Designing a Helical Minibinder Against the Regulator SrrA

A protein surface that mixes greasy patches with charges sets a binder two problems at once: it must cover the hydrophobic side chains, and it must give the charged and polar groups suitable partners. The target here, the transcriptional regulator SrrA from Staphylococcus, poses both. Every structure and every outcome below is a computational prediction; none was measured in the laboratory.

The target chain, which may be one domain of the full protein, reads: MTPKEYELLIYLAKTPNKVFDREQLLKEVWHYEFYGDLRTVDTHVKRLREKLNRVSSEAAHMIQTVWGVGYKFEVKSNDEPAK

The site joins several helices, a strand residue (Phe73) and loops at both ends of the chain. Leu9, Ile10, Leu52, Val55 and Phe73 offer hydrophobic surface, while Glu7, Lys14, Lys51 and Glu58 carry charge.

The first template is a 64-residue minibinder: SNSGETRGQKLYKALVEVLEAGKPEVKEELIKEEGLDEETAEKIVDKMHEEGVKAAKKIAKLAD

This is the structural model for those sequences.
């Protein structure tokens, strides 16, 4: 596991169920490198999922893509739907 | 109330296993790229790992 994959996992997991857009992830995990390619985030999420999947397919699936927005670590905190 | 590993327990173990396996490479990167001595790099990696374990506990609790 690379250091950036390690940091990305912790960043997403420490705030479960929150969606972070790619610009925010570049800023907070890569320490705001201006003009960083947003696809860098996508590549690292793919690699992180692959490495998680070797240990737990369930954990790997919790890293969710929110299309058009970004990524989250999704955990069911309550099975009841919103009102 | 029954025996057997819950979803949360399985997730916790998997996350901690991944985090633990990653520590050596992160430590080496801190030494090589940041110019840190080994003791300082190990302290930083241990702190990151502690944050990761706390996150894993929260995730496990939410899953159960």
């Amino acid at each position: 596991m690379t250091p950036k994959e390690y940091e990305l996992l912790i960043y997403l997991a420490k705030t479960p169920n929150k969606v972070f857009d790619r610009e925010q992830l570049l800023k907070e995990v890569w320490h705001y490198e201006f003009y960083g390619d947003l696809r860098t985030v996508d590549t690292h999420v793919k690699r992180l999922r692959e490495k998680l999947n070797r240990v737990s397919s369930e954990a790997a699936h919790m890293i969710q893509t929110v299309w058009g927005v970004g990524y989250k670590f999704e955990v069911k905190s309550n099975d009841e739907p919103a009102k | 109330s029954n025996s057997g590993e819950t979803r949360g327990q399985k997730l916790y173990k998997a996350l901690v296993e991944v985090l633990e396996a990653g520590k050596p490479e992160v430590k080496e990167e801190l030494i090589k790229e940041e110019g840190l001595d080994e003791e300082t790099a190990e302290k930083i990696v241990d702190k990151m790992h502690e944050e990761g374990v706390k996150a894993a506990k929260k995730i496990a609790k939410l899953a159960d």

Two of its helices touch the target. On the first, Arg7 forms a salt bridge with the target's Glu58, Leu11 and Leu15 cover Met62 and Phe73, and Val18, Leu19 and Val26 continue toward Met1, Pro3 and Tyr6. On the second, Ala55, Lys58, Ile59 and Leu62 lie along Ala13, Lys14, Pro16 and Val75. Each design below changes three residues of the current template.

The first design carries Glu17 to Leu, Val26 to Ala and Ala55 to Pro. Binding of this binder to the target, given these mutations, is predicted to drop sharply, so the template stays. Residue 26, on the first helix, still touches the target's Pro3 and Tyr6 as alanine, but with a smaller side chain. Pro55 keeps its neighbors Ala13 and Lys14, yet proline fits poorly inside a helix, which may contribute. Leu19 also loses the target's Leu9 and Ile10. The three effects cannot be separated.

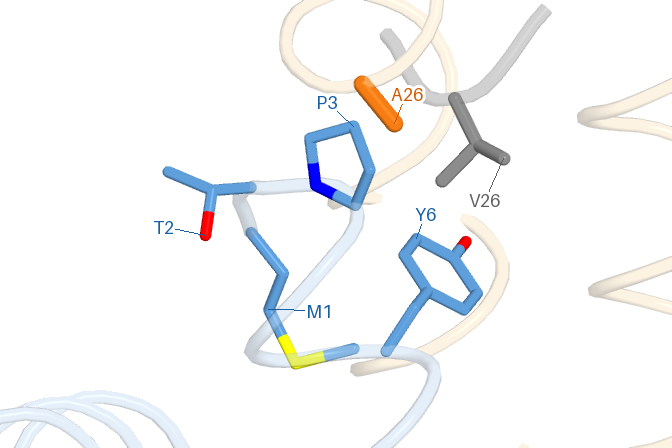
Val26 to Ala on the binder, near Met1, Thr2, Pro3 and Tyr6 of the target; the old side chain is gray, the new one orange and the target's residues blue. Each close-up shows one of several predicted models, with close polar atoms joined by dashes; a bond that most other predictions lack is treated as absent in the text.

The next design combines Glu25 to Asp, His49 to Phe and Ile59 to Val. It is predicted to be a comparable hit to the template, which is retained. Asp25 keeps the side-chain hydrogen bond to the backbone of the target's Met1. Residue 49 lies at the edge of the interface, near Tyr6, before and after. Val59 still covers Ala13, Phe73 and Val75, giving up only Pro16. The likely reason for the level result is that charge and greasiness are preserved where they matter.

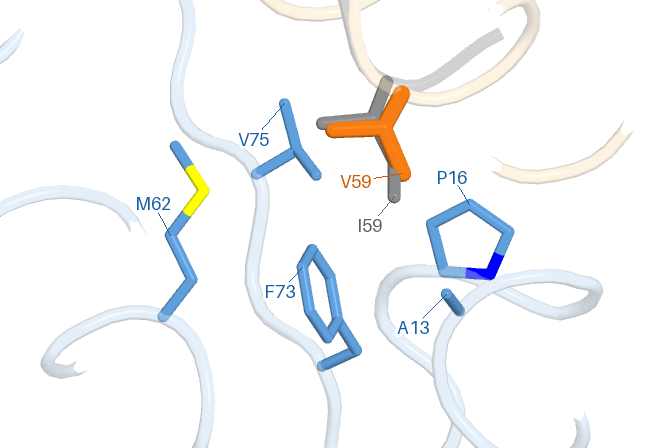
Ile59 to Val on the binder, beside Ala13, Pro16, Met62, Phe73 and Val75 of the target.

Now take Arg7 to Glu, Ala55 to Asn and Ile59 to Ser. All told, this variant is predicted to bind the target far more weakly, and the template stands. Arg7 had paired with the target's Glu58; a glutamate there has the same charge as its former partner, and the salt bridge is gone. Ser59, small and polar, keeps only marginal contact with the hydrophobic group around Phe73. Asn55 gains a side-chain hydrogen bond to the backbone of Ile10, which evidently does not compensate.

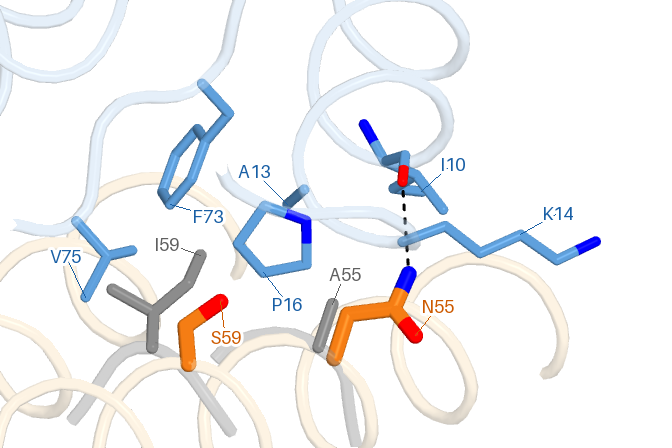
Ile59 to Ser and Ala55 to Asn on the binder, near Ile10, Ala13, Lys14, Pro16, Phe73 and Val75 of the target.

Leu11 to Pro, Leu19 to Met and Glu29 to Arg come next, all on the first helix. We would call the set a clear loser for binding the target, as predicted, and the template is unchanged. The contacts hardly explain the size of the fall: Pro11 still meets Glu58, Ala59 and Met62, Met19 loses only Ile10, and Arg29 adds Thr2 to Pro3. Proline's poor fit within a helix is a plausible cause, though not an isolated one.

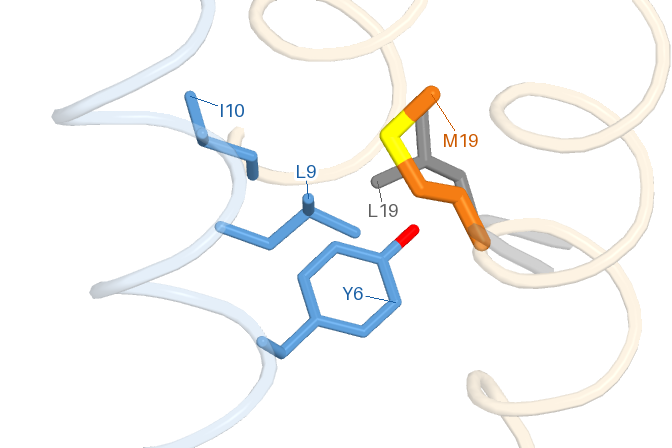
Leu19 to Met on the binder, facing Tyr6, Leu9 and Ile10 of the target.

Another design brings Lys23 to His, Glu51 to Ser and Lys58 to Glu. Predicted binding to the target stays level, and the template is kept. This is instructive, because Lys58 had made a side-chain hydrogen bond to the backbone of the target's Lys14 and rested against Pro16, whereas Glu58 of the binder makes no lasting contact. Residues 23 and 51 sit at the margin throughout. The inference is that the Lys58 contacts add little here.

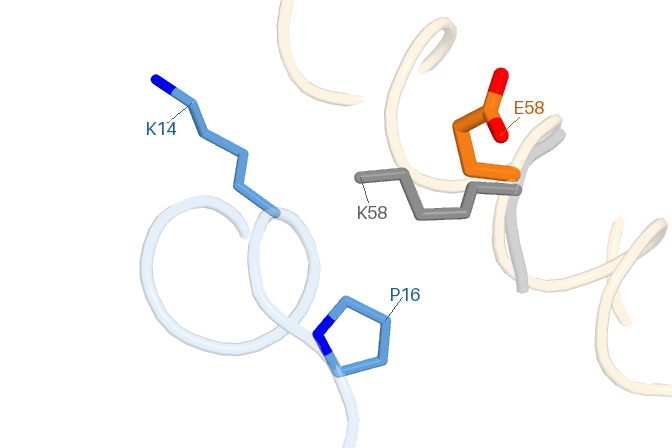
Lys58 to Glu on the binder, near Lys14 and Pro16 of the target.

Consider Arg7 to Asn, Gly52 to Arg and Ala63 to Tyr. This binder is predicted to be a much weaker hit than the template, which remains in place. Tyr63 gains broad contact with Ala13, Pro16, Phe73 and Val75, and Arg52 reaches Pro3 and Tyr6, but the whole binder shifts on the target. Asn7 loses the salt bridge with Glu58, and Leu15 leaves Phe73. Perhaps the two bulkier side chains force the move; new contacts do not repay it.

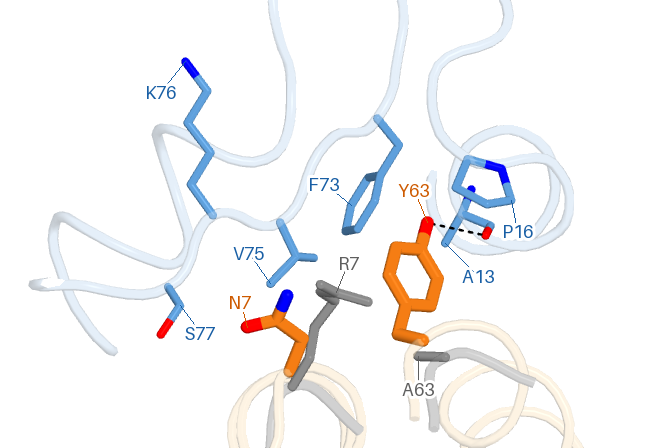
Ala63 to Tyr and Arg7 to Asn, with the old binder laid onto the new pose, near Ala13, Pro16, Phe73, Val75, Lys76 and Ser77 of the target.

With Val26 to Ile, His49 to Phe and Leu62 to Lys, the variant is, all told, predicted to bind the target far more weakly. The template holds. Residue 62, near the end of the second helix, touches the target's Pro16 and Val75 as leucine and as lysine alike. What changes is character: a charged group now lies against two nonpolar residues, a probable reason for the loss. Ile26 keeps its old contacts, so its share is unclear.

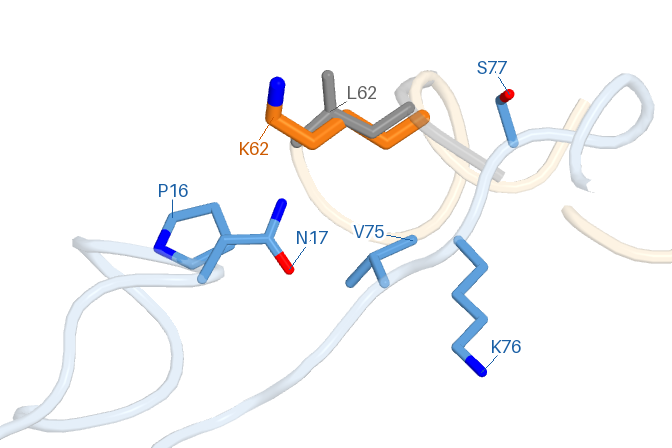
Leu62 to Lys on the binder, near Pro16, Asn17, Val75, Lys76 and Ser77 of the target.

Lys10 to Arg, Gly22 to Ala and His49 to Phe make a conservative set. We would call it neutral for binding the target, by prediction, and the template carries on. Residue 10 has no lasting contact in either form. Ala22 settles against Met1 and Tyr6, which the glycine only grazed, but a single methyl group is a small addition, and that may be why nothing much changes.

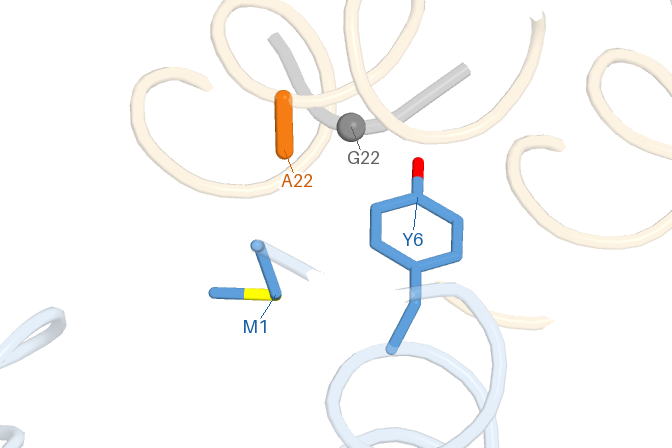
Gly22 to Ala on the binder, beside Met1 and Tyr6 of the target.

The following design has Val18 to Phe, Glu29 to Arg and Leu62 to Ile. Its binding to the target is predicted to rise, and it becomes the new template. Val18 had touched Met1, Leu52 and Val55; the larger, aromatic Phe18 covers Met1, Leu9, Leu48, Lys51 and Leu52. Arg29 adds Thr2 to Pro3, and Ile62 keeps Pro16 and Val75. The wider hydrophobic cover from Phe18 is the likeliest source of the gain, though the three mutations arrive together.

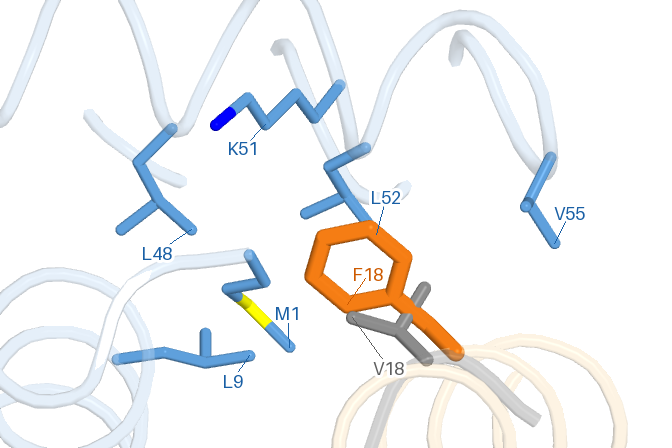
Val18 to Phe on the binder, among Met1, Leu9, Leu48, Lys51, Leu52 and Val55 of the target.

On this new template, Leu15 to Tyr, Gly22 to Trp and Ala63 to Gln are introduced. The result is predicted to be a far weaker hit, and the template stays. Yet contacts are gained: Tyr15 adds Leu9 and Ala13 to Phe73, Trp22 covers Met1, Tyr6 and Lys51, and the Gln63 side chain bonds to the backbone of Lys76. Against this, Arg7 loses its contacts with Glu58 and Lys76. Accommodating the large aromatics may cost that anchor.

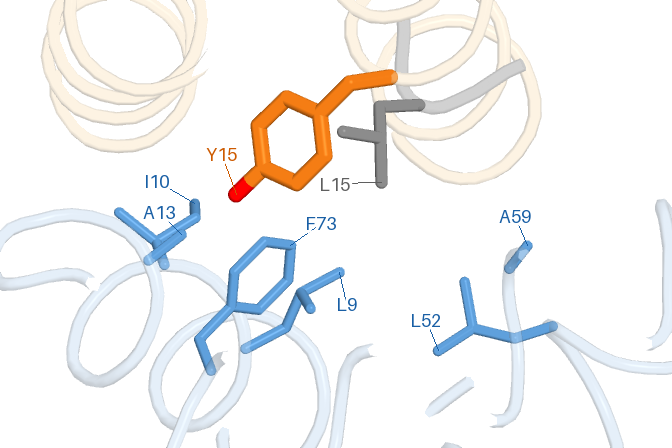
Leu15 to Tyr on the binder, near Leu9, Ile10, Ala13, Leu52, Ala59 and Phe73 of the target.

Phe18 to Tyr, Glu25 to Asp and Glu51 to Ala follow. All told, this variant is predicted to bind the target more weakly, and the template is not replaced. Tyr18 touches the same five target residues as Phe18, so contacts alone do not explain the result. Tyrosine's added hydroxyl, a polar group in mostly greasy surroundings, is a reasonable suspect. Asp25 keeps its bond to the Met1 backbone, and residue 51 remains peripheral.

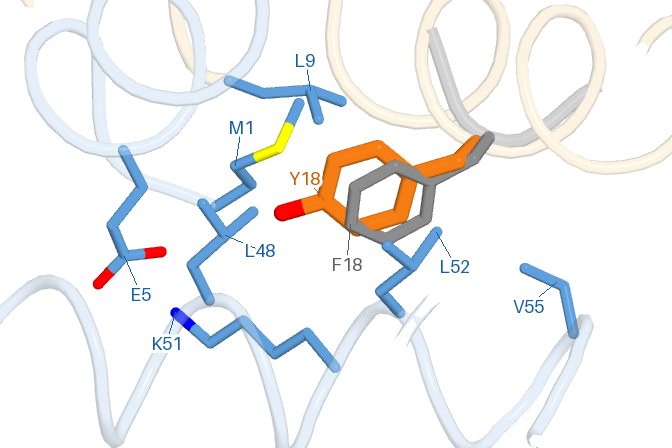
Phe18 to Tyr on the binder, among Met1, Glu5, Leu9, Leu48, Lys51, Leu52 and Val55 of the target.

Next are Glu25 to Trp, Val26 to Met and Ile62 to Asn. We would call the trio a heavy loser for binding the target, again by prediction, so the template persists. Trp25 touches Met1 and Pro3 but cannot replace the glutamate's hydrogen bond to the Met1 backbone. Met26 reaches Glu7 as well as Pro3 and Tyr6. Asn62 loses Pro16, and its polarity suits that nonpolar spot badly. Which change costs most is unknown.

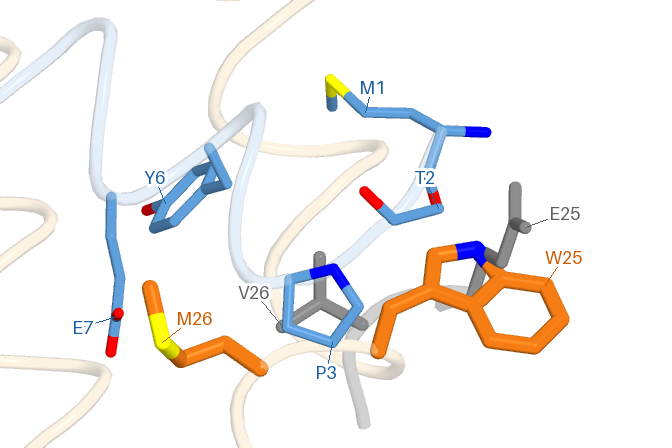
Val26 to Met and Glu25 to Trp on the binder, near Met1, Thr2, Pro3, Tyr6 and Glu7 of the target.

Three hydrophobic enlargements come together in Gly22 to Trp, Gly52 to Leu and Ala63 to Leu. Binding to the target is predicted to drop, and the template survives. Each new side chain finds partners: Trp22 meets Met1, Tyr6 and Lys51, Leu52 meets Leu9 and Ile10, and Leu63 meets Met62 and Val75. Meanwhile Arg7 loses its bond to the Lys76 backbone and Leu15 leaves Phe73. Added bulk probably disturbs contacts already in place.

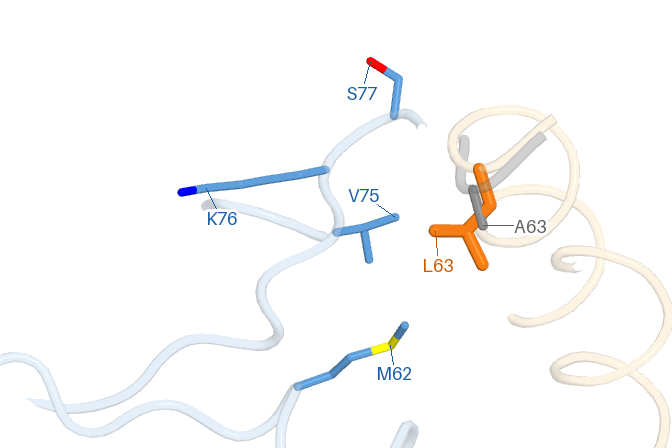
Ala63 to Leu on the binder, near Met62, Val75, Lys76 and Ser77 of the target.

A further design unites Ile44 to Arg, His49 to Phe and Ile59 to Val. It is predicted to be a stronger hit than the template and takes its place. Ile44, on the second helix, had no lasting contact; Arg44 forms a salt bridge with the target's Glu7, an attraction of opposite charges that probably helps. Val59 covers Ala13, Pro16, Phe73 and Val75. Phe49 and Val59 were also present in an earlier design that came out level, which points toward Arg44 without proving it.

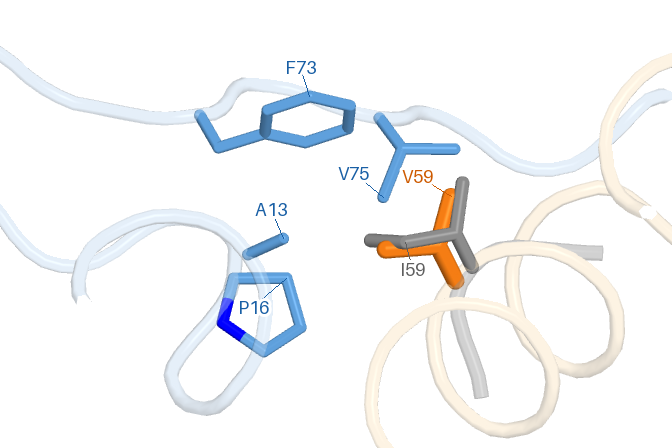
Ile59 to Val on the binder, beside Ala13, Pro16, Phe73 and Val75 of the target.

From this template, Phe18 to Val, Arg44 to His and Val59 to Ala are tried. All told, the variant is predicted to bind the target far more weakly, and the template remains. Val18 gives up Leu9, Leu48 and Lys51, His44 makes no salt bridge with Glu7, and Ala59 only grazes Phe73 and Val75. Less hydrophobic cover and a lost charge pair together offer a sufficient explanation, but not a division of blame.

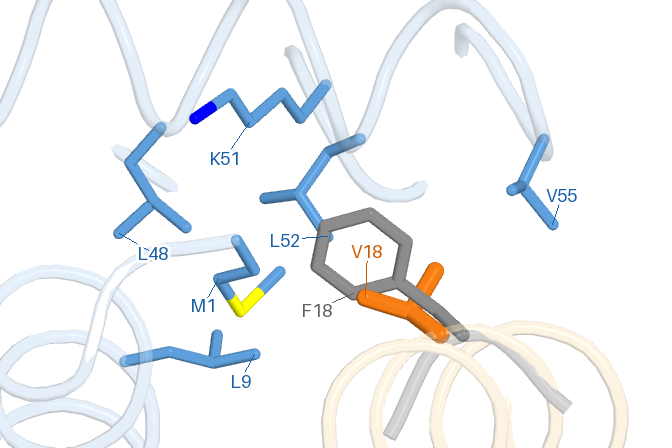
Phe18 to Val on the binder, among Met1, Leu9, Leu48, Lys51, Leu52 and Val55 of the target.

Lys10 to Arg, Glu25 to Asp and Asp64 to Gln form another mild set. The prediction is a comparable hit to the template, which is kept. Arg10, like the lysine, has no lasting contact. Asp25 retains the negative charge and the side-chain bond to the Met1 backbone. Residue 64, at the chain's end, only brushes the target in either form. Little that matters appears to change.

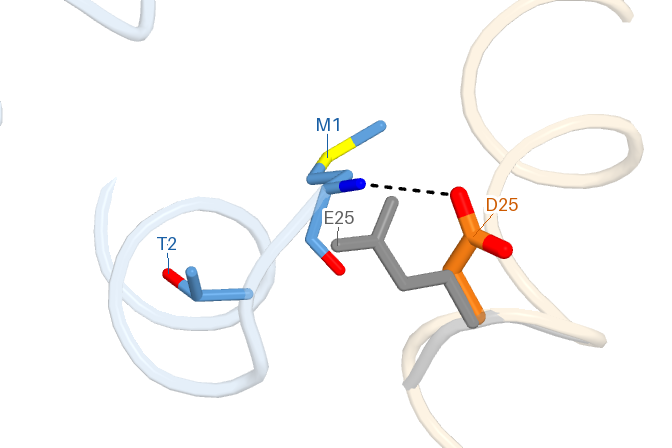
Glu25 to Asp on the binder, near Met1 and Thr2 of the target.

Finally, Gly52 to Arg, Ile62 to Phe and Ala63 to Gly are combined. We would call this set a severe loser for binding the target, as predicted, and the template is untouched. The model settles on no reliable placement for this binder, so there are no new contacts to interpret. The old ones included Ile62 against Pro16 and Val75, and a backbone-to-backbone hydrogen bond between residue 63 and Asn78. The cause stays open.

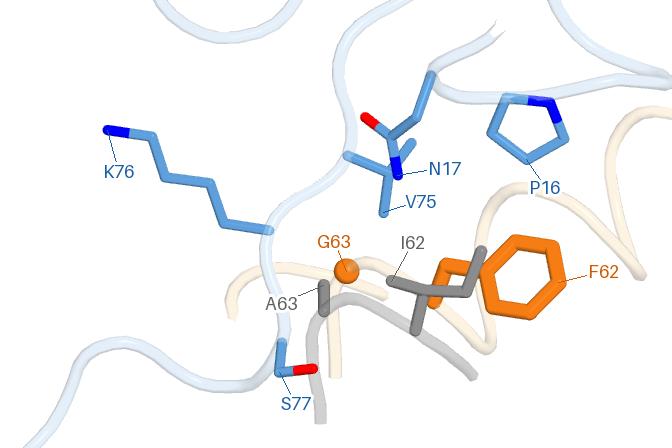
Ile62 to Phe and Ala63 to Gly on the binder, near Pro16, Asn17, Val75, Lys76 and Ser77 of the target.

The best design overall is therefore the template with Phe18, Arg29, Arg44, Phe49, Val59 and Ile62, predicted to bind more strongly than the starting design: SNSGETRGQKLYKALVEFLEAGKPEVKERLIKEEGLDEETAEKRVDKMFEEGVKAAKKVAKIAD

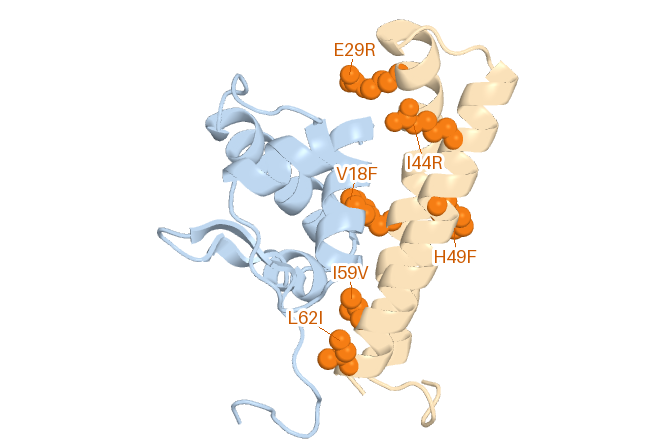
The whole final complex, with the target pale blue, the binder pale orange and the side chains that differ from the start shown as orange spheres.

What does this target want from a binder? The predictions favor a large, nonpolar aromatic at position 18, over Leu9, Leu48 and Leu52; valine and tyrosine both appear in weaker designs. They favor arginine at position 7, facing Glu58, and probably at 44, facing Glu7. Position 59 suits isoleucine or valine, while serine and alanine accompany large losses. Position 62 suits leucine or isoleucine; lysine, asparagine and phenylalanine all occur in failing sets. At position 25, aspartate serves about as well as glutamate, since both bond to the Met1 backbone. Leucine at 15 and valine at 26 are best left alone, as no design that alters them holds level.

The predictions also advise against proline within the helices, and against bulk at positions 22, 52 and 63, though those mutations always came in company. Lys58 seems free to change. Above all, a new contact is worth little if it displaces an established one.